Side-chain replacements in an antibody Fv against a HIT domain-containing protein

The target is a HIT domain-containing protein from an Actinomycetes bacterium: MPSEPEDCLFCGLVADGDHVASADGFVAIRDINPLSDTHLLVLPERHVDTFKDIDAFPDEEAGRMLRFVAETARAVGLEDYRVLVNVGAGAGQTIFHLHWHVLGGRVDAGRVATALADVKG

The starting Fv, numbered sequentially along each chain: VH: EVQLVESGGGLVQPGGSLRLSCAASGFTSSYSPMHWVRQAPGKGLEWVARINTDNGDTRYADSVKGRFTISADTSKNTAYLQMNSLRAEDTAVYYCARRSYEKGRKGGNKMYWGQGTLVTVSS VL: DIQMTQSPSSLSASVGDRVTITCRASQDIYFYGYYFLAWYQQKPGKAPKLLIYWASRLLSGVPSRFSGSGSGTDFTLTISSLQPEDFATYYCQQSYEAPYTFGQGTKVEIK

In silico complex, binder last:
């Protein structure tokens, strides 16, 4: 089992992190363990565990979330990038506060291999 | 203004029961775990229990498992600690504490505390 | 359970002194770049007051003479110039994993 602390880190980073970008209801932060030259995390301010719970967002808010992902990539100067979300522990989700990965530039092959391995606390 | 008010403390005999309440006001965060922390006279702080307000998940210290139950009524913004099979070593001031997450320059990652309610377990 | 060991249990110091209190966790409380370690101040008859979270992040409104540091399992609270109002007992607490244990406390007395 992943050993995520019971005190939600991402709720704390919404409150007191260095935000690359912010919108009503959303923040973007840099991942301090990047998988690529640029690695951003886009997350709602509200604590929702996973993408499975996306129906917790009204359509207008869900649309704003998707647009904010793209706006964030543009704001940091990314031309081409990958957007992904890990859904559930079996798919590599280790922090249970919904977040989108935005990956730009050269991928760190060693870090990708570690990130795809079984997560151990 | 954020406030937490504990109530329900008092004198109870060993083996008895008591229910503590923690009424919260002024919180704006949608996710705000609530905790009970106790302090025996002249002793340090001991964490007792936590409840997550979003999903109802609970955690307990080993010293109280099976005897204490934490619960919450989100419509009243109130947490409770049901204490059964009380022992002399449960004598303490019981504090409620609530985590608050707020985005903003003046907000932040905070913990708010009530003033405490005394529980005395004595013959 | 994660045990938190504070040292010293008490100390006496003068106004203006630099005071250092240590806290050791029995296992790692690190996750994703952050240590889940807090420092609290408690004065007699009062509830605890949060000073520092994530080992080193000073809460807004807490005087800048307070600082926290540490890595691994060893953490330090420093008061750079002790003031009369700093007479209190200080606790560390881990918030990584329930039970969210406190250290035993360090009583700071003004000479």
């Amino acid at each position: 089992m992943p050993s995520e602390p019971e005190d939600c880190l991402f709720c704390g980073l919404v409150a007191d992190g260095d935000h690359v970008a912010s919108a009503d209801g959303f923040v973007a932060i840099r991942d301090i363990n990047p998988l690529s030259d640029t690695h951003l995390l886009v997350l709602p301010e509200r604590h929702v565990d996973t993408f499975k719970d996306i129906d917790a967002f009204p359509d207008e808010e869900a649309g704003r979330m998707l647009r904010f992902v793209a706006e964030t990539a543009r704001a940091v100067g990314l031309e081409d990038y990958r957007v992904l979300v890990n859904v559930g522990a079996g798919a590599g989700q280790t922090i249970f506060h919904l977040h989108w990965h935005v990956l730009g530039g050269r991928v760190d092959a060693g870090r990708v291999a570690t990130a795809l391995a079984d997560v151990k606390g | 203004e954020v406030q937490l008010v504990e109530s329900g403390g008092g004198l109870v005999q060993p083996g008895g029961s008591l229910r503590l309440s923690c009424a919260a006001s002024g919180f704006t965060s949608s996710y705000s775990p609530m905790h009970w922390v106790r302090q025996a006279p002249g002793k340090g702080l001991e964490w007792v229990a936590r409840i997550n307000t979003d999903n109802g998940d609970t955690r307990y210290a080993d010293s109280v498992k099976g005897r204490f139950t934490i619960s919450a009524d989100t419509s009243k913004n109130t947490a409770y600690l049901q204490m059964n099979s009380l022992r002399a070593e449960d004598t303490a001031v019981y504090y409620c504490a609530r985590r608050s997450y707020e985005k903003g320059r003046k907000g932040g990652n905070k913990m708010y505390w009530g003033q405490g309610t005394l529980v005395t377990v004595s013959s | 359970d994660i045990q938190m060991t504070q040292s010293p249990s008490s100390l006496s110091a003068s106004v203006g002194d630099r005071v250092t209190i240590t806290c050791r966790a029995s296992q790692d409380i690190y996750f994703y770049g952050y240590y889940f370690l807090a420092w609290y101040q408690q004065k007699p008859g009062k509830a605890p007051k949060l000073l520092i979270y994530w080992a080193s992040r000073l809460l807004s409104g807490v005087p800048s003479r307070f600082s926290g540091s540490g890595s691994g399992t060893d953490f330090t609270l420093t008061i750079s110039s002790l003031q009369p109002e700093d007479f209190a007992t200080y606790y560390c607490q881990q918030s990584y994993e329930a039970p969210y244990t406190f250290g035993q406390g360090t009583k700071v007395e003004i000479k």

All structures and binding effects here are predictions from computer-built interfaces, not measurements.

Problem: Identify the predicted impact of light-chain F31K+Y34H on binding strength.

Solution: Predicted binding strength decreases sharply, so the starting design remains the parent sequence, the best so far. Light-chain F31 rests against target E4, P5, L9 and I95, and Y34 against target L9 and L13. The variant cannot be placed reliably, but its more polar side chains probably suit this largely hydrophobic patch poorly.

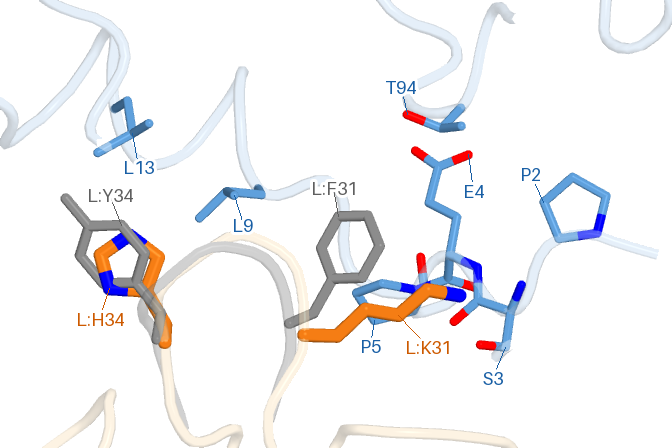
Light-chain F31K+Y34H overlaid on the parent pose, with old side chains gray, new ones orange and target residues, including P5, L9 and L13, blue. Only one of the repeated predictions is pictured each time, with dashes for its possible hydrogen bonds; some don't hold up in repeat predictions, and the text doesn't count them.

Problem: Is the light-chain F36D+Y96L variant predicted to be a poorer binder than the parent sequence?

Solution: Yes, a far poorer one. In the parent, light-chain F36 contacts target P5, D7 and L9, while Y96 touches target P5 and hydrogen-bonds to the S3 and E6 backbone. No dependable new structure emerges, though an aspartate near target D7 could be repelled.

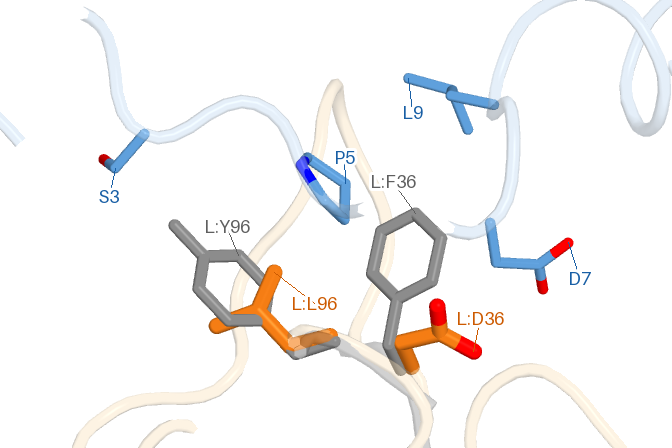
Light-chain F36D+Y96L overlaid on the parent pose beside target S3, P5, D7 and L9.

Problem: Does heavy-chain K103F+G108Y make the Fv a better predicted binder?

Solution: No, a much worse one. Heavy-chain K103 forms a salt bridge with target E45 and a hydrogen bond with S22, neither possible for phenylalanine. Heavy-chain G108 grazes target A15, where tyrosine might not fit. The variant's own contacts are uncertain.

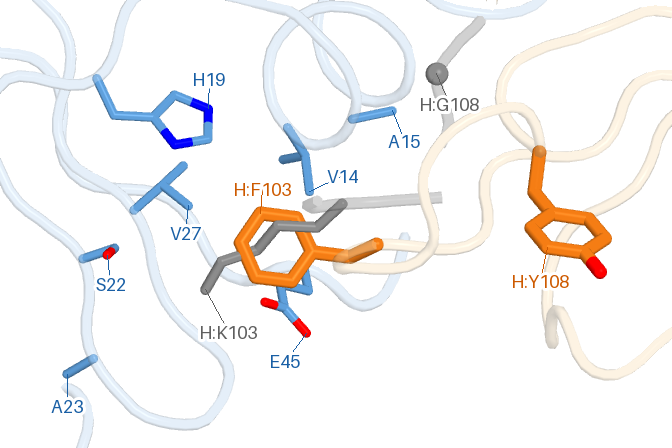
Heavy-chain K103F+G108Y with target A15, S22, V27 and E45.

Problem: Is light-chain F31L+Y96N expected to harm or help the complex?

Solution: It is predicted to be very harmful. Both replacements remove rings that lie against target P5. Aromatic rings stack well on proline, which may explain the loss, but the variant's placement is too doubtful to tell.

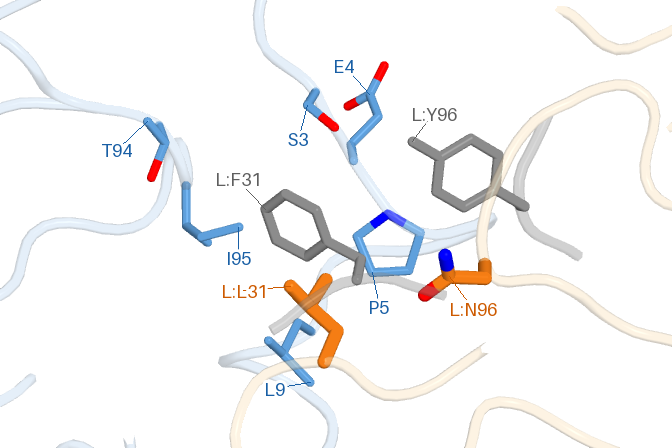
Light-chain F31L+Y96N with target S3, P5, L9 and I95.

Problem: Does heavy-chain R50M + light-chain F36L reduce predicted binding?

Solution: Yes, greatly, and the binding arrangement is unresolved. Heavy-chain R50 only brushes target E6, yet methionine removes a positive charge near that acid. Leucine may also cover target P5, D7 and L9 less fully than light-chain F36.

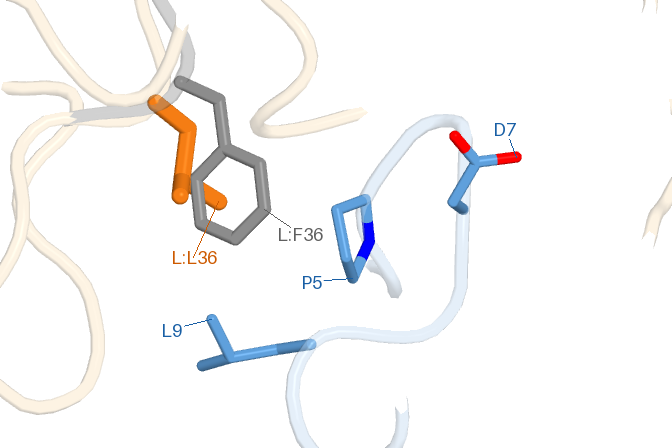
Light-chain F36L with target P5, D7 and L9.

Problem: Identify the predicted impact of heavy-chain P33K + light-chain E97D on binding strength.

Solution: Predicted binding strength increases, and this variant becomes the parent sequence. Heavy-chain P33 has no lasting contact, whereas K33 forms a salt bridge with target E4 and hydrogen-bonds to the P5 and E6 backbone. Light-chain E97 skims target E6; the shorter D97 meets target S3 and hydrogen-bonds to the E4 backbone. Added positive charge plausibly suits this acidic loop, although either replacement could supply the gain.

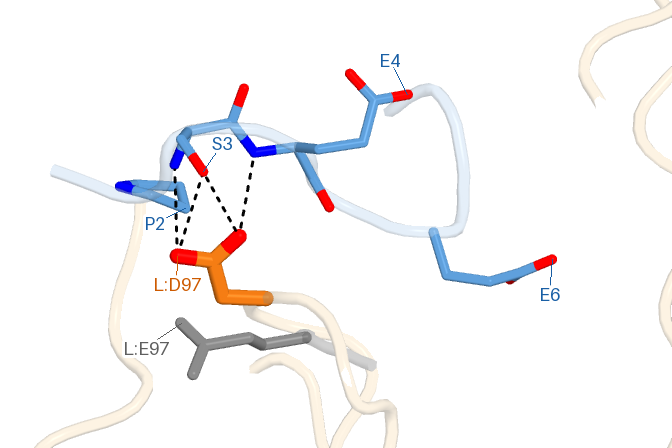
Light-chain E97D with target P2, S3, E4 and E6.

Problem: Is the heavy-chain S30D+R99T variant predicted to be a poorer binder than the parent sequence?

Solution: Yes, far poorer. Heavy-chain R99 forms a salt bridge with target E6 and touches D7; T99 instead meets target M1 and P2 as the Fv shifts. Heavy-chain position 30 has no stable contact either way. Both replacements make the Fv more negative, probably a disadvantage against this acidic surface.

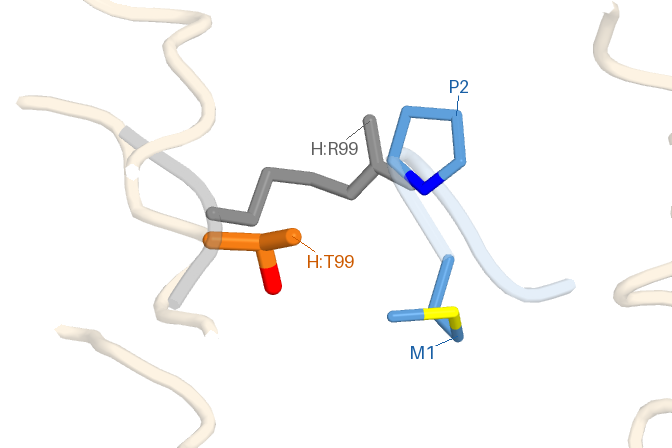
Heavy-chain R99T near target M1 and P2, with the parent overlaid on the new pose.

Problem: Does light-chain Y32I+Y96R make the Fv a better predicted binder?

Solution: No, a much worse one, with no trustworthy placement. Light-chain Y32 nestles among target L9, F10, I32 and I95 and hydrogen-bonds to D31, which an isoleucine side chain cannot do. Light-chain Y96 makes only glancing contact in this parent, but its replacement may contribute too.

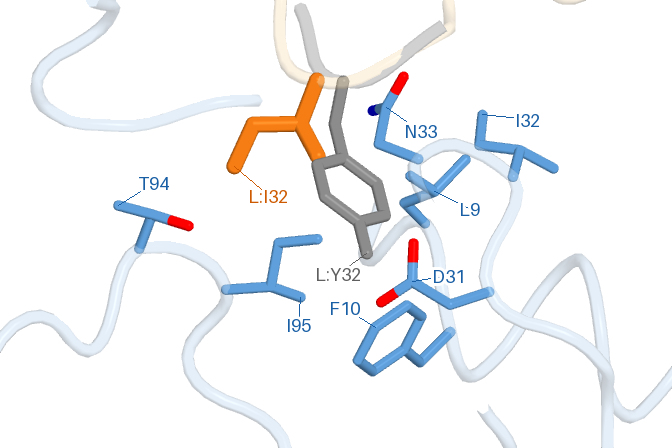
Light-chain Y32I overlaid on the parent pose beside target L9, F10, D31, I32 and I95.

Problem: Is heavy-chain Y101R + light-chain F36W expected to harm or help the complex?

Solution: It is predicted to be harmful. Heavy-chain R101 gains a salt bridge with target D7 and still touches C11, but loses the tyrosine's contact with target G12 and hydrogen bond to the C8 backbone. Light-chain W36 keeps the phenylalanine's partners. An added salt bridge does not guarantee improvement.

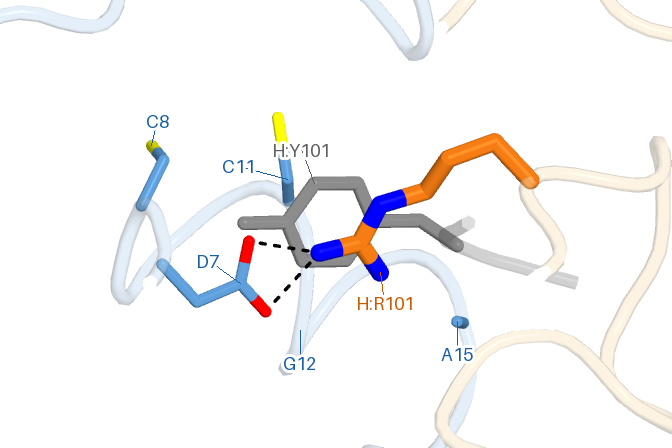
Heavy-chain Y101R with target D7, C8, C11 and G12.

Problem: Does light-chain Y32V+R57Y reduce predicted binding?

Solution: Yes, severely. Light-chain V32 still reaches target L9, I32 and I95, but loses F10 and the hydrogen bond to D31. Light-chain Y57 offers no consistent contact in place of arginine's salt bridge with target D16. Leaving both aspartates without these partners is a likely cost.

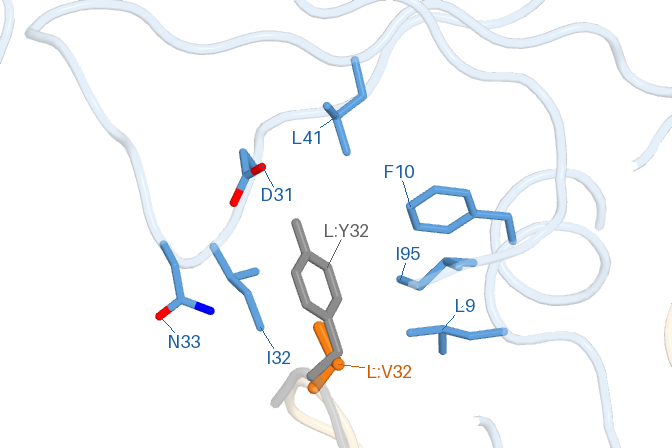
Light-chain Y32V with target L9, F10, D31, I32 and I95.

Problem: Identify the predicted impact of heavy-chain K103R + light-chain Y100N on binding strength.

Solution: Predicted binding strength increases, making this the new parent sequence. Heavy-chain R103 keeps lysine's salt bridge with target E45, adds packing against V14, A15, H19 and V27, and hydrogen-bonds to H19. Light-chain N100 still touches target E6 but loses tyrosine's hydrogen bond to the E4 backbone. Meanwhile, heavy-chain K33 and R50 gain salt bridges with target E6, and heavy-chain R99 with target D7. Arginine's reach, extra room around E6, or both may be responsible.

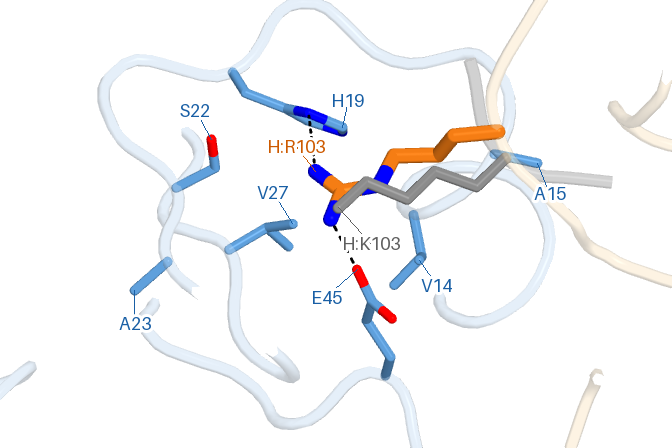
Heavy-chain K103R with target V14, A15, H19, V27 and E45.

Problem: Is the heavy-chain K106P + light-chain N100Y variant predicted to be a poorer binder than the parent sequence?

Solution: Yes, much poorer. The restored tyrosine regains its bond to the target E4 backbone, but light-chain F31 and F36 lose contact with target E4 and L9, respectively. Heavy-chain position 106 has no persistent contact before or after, though proline could distort its loop, CDR-H3.

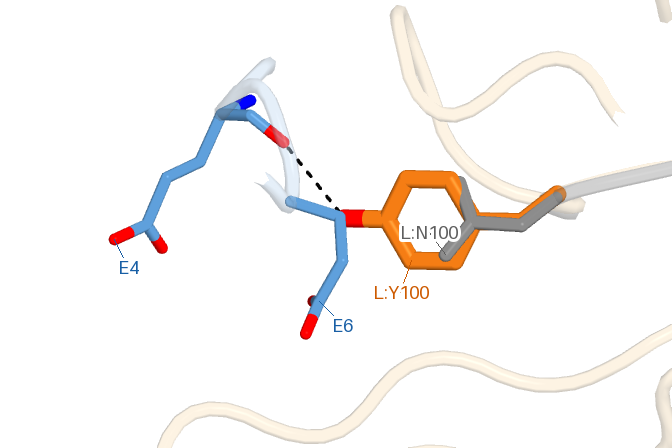
Light-chain N100Y near target E4 and E6, with the parent overlaid on the new pose.

Problem: Does heavy-chain S29F+S100G make the Fv a better predicted binder?

Solution: No, a far worse one. Neither position engages the target steadily in either design. Heavy-chain Y31 loses contact with target C11, but the contacts do not explain so large a drop.

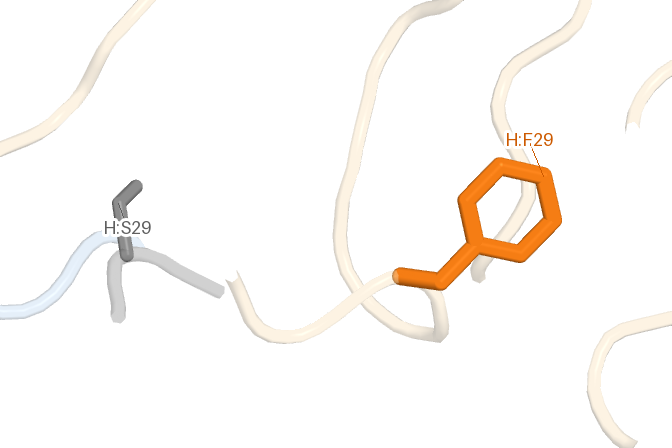
Heavy-chain S29F, with the parent overlaid on the new pose and no target residue near enough to draw.

Problem: Is heavy-chain T53P + light-chain N100Y expected to harm or help the complex?

Solution: It is predicted to be harmful. Neither residue at heavy-chain position 53 holds on to the target. Light-chain Y100 again bonds to the target E4 backbone, while heavy-chain K33, R50 and R99 lose their salt bridges with target E6 or D7. Tyrosine may disturb that network, but both reversions come with a proline, so its effect is not isolated.

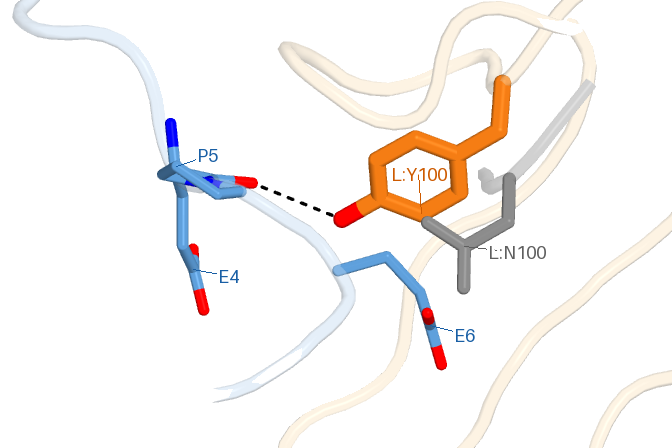
Light-chain N100Y with target E4, P5 and E6.

Problem: Does heavy-chain S30A + light-chain W54F reduce predicted binding?

Solution: Yes, it does. In this parent, heavy-chain S30 touches target R46 and hydrogen-bonds to the H47 backbone; alanine does neither. Light-chain F54 retains tryptophan's contacts with target L9 and G12 but misses L13. Either loss could matter.

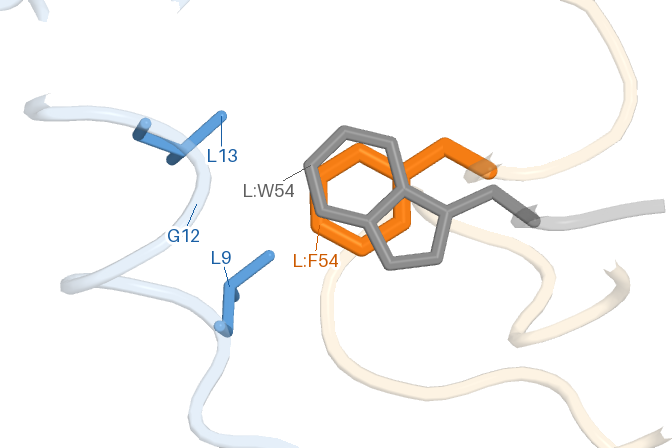
Light-chain W54F with target L9, G12 and L13.

The best design carries heavy-chain P33K+K103R and light-chain E97D+Y100N. It is predicted to bind far better than the start, with moderate confidence in the modelled interface.

Its sequence: VH: EVQLVESGGGLVQPGGSLRLSCAASGFTSSYSKMHWVRQAPGKGLEWVARINTDNGDTRYADSVKGRFTISADTSKNTAYLQMNSLRAEDTAVYYCARRSYERGRKGGNKMYWGQGTLVTVSS VL: DIQMTQSPSSLSASVGDRVTITCRASQDIYFYGYYFLAWYQQKPGKAPKLLIYWASRLLSGVPSRFSGSGSGTDFTLTISSLQPEDFATYYCQQSYDAPNTFGQGTKVEIK

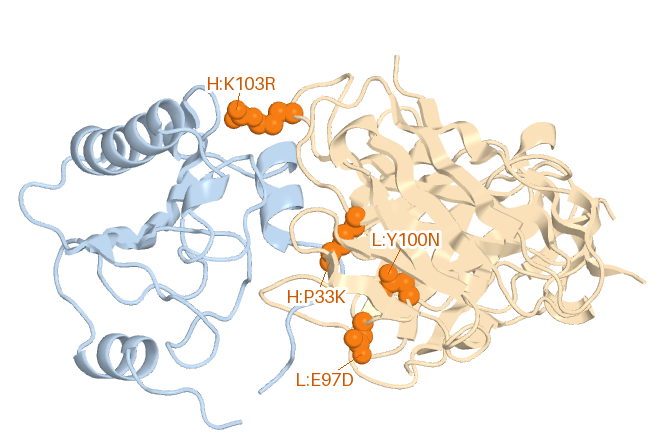
The final complex, with the target pale blue, the Fv pale orange and the replaced side chains as orange spheres.

The predictions favor positive side chains facing the target's acids: heavy-chain K33 and R50 at target E6, heavy-chain R99 at target D7, and heavy-chain R103 at target E45, where arginine also reaches H19. Light-chain D97 and N100 accompany the gains, though neither is tested alone.

They also favor aromatic cover for target P5, L9, C11, L13 and I95, supplied by light-chain F31, Y32, Y34, F36, W54 and Y96 and heavy-chain Y31 and Y101. Hydrogen-bonding side chains appear useful at light-chain Y32, facing target D31, and heavy-chain S30, facing target H47. Judging from paired replacements, the changes to avoid are shrinking these rings or swapping them for polar groups, removing positive charge near the acids, and putting proline, glycine or bulky residues into binding loops merely because a position lacks contacts.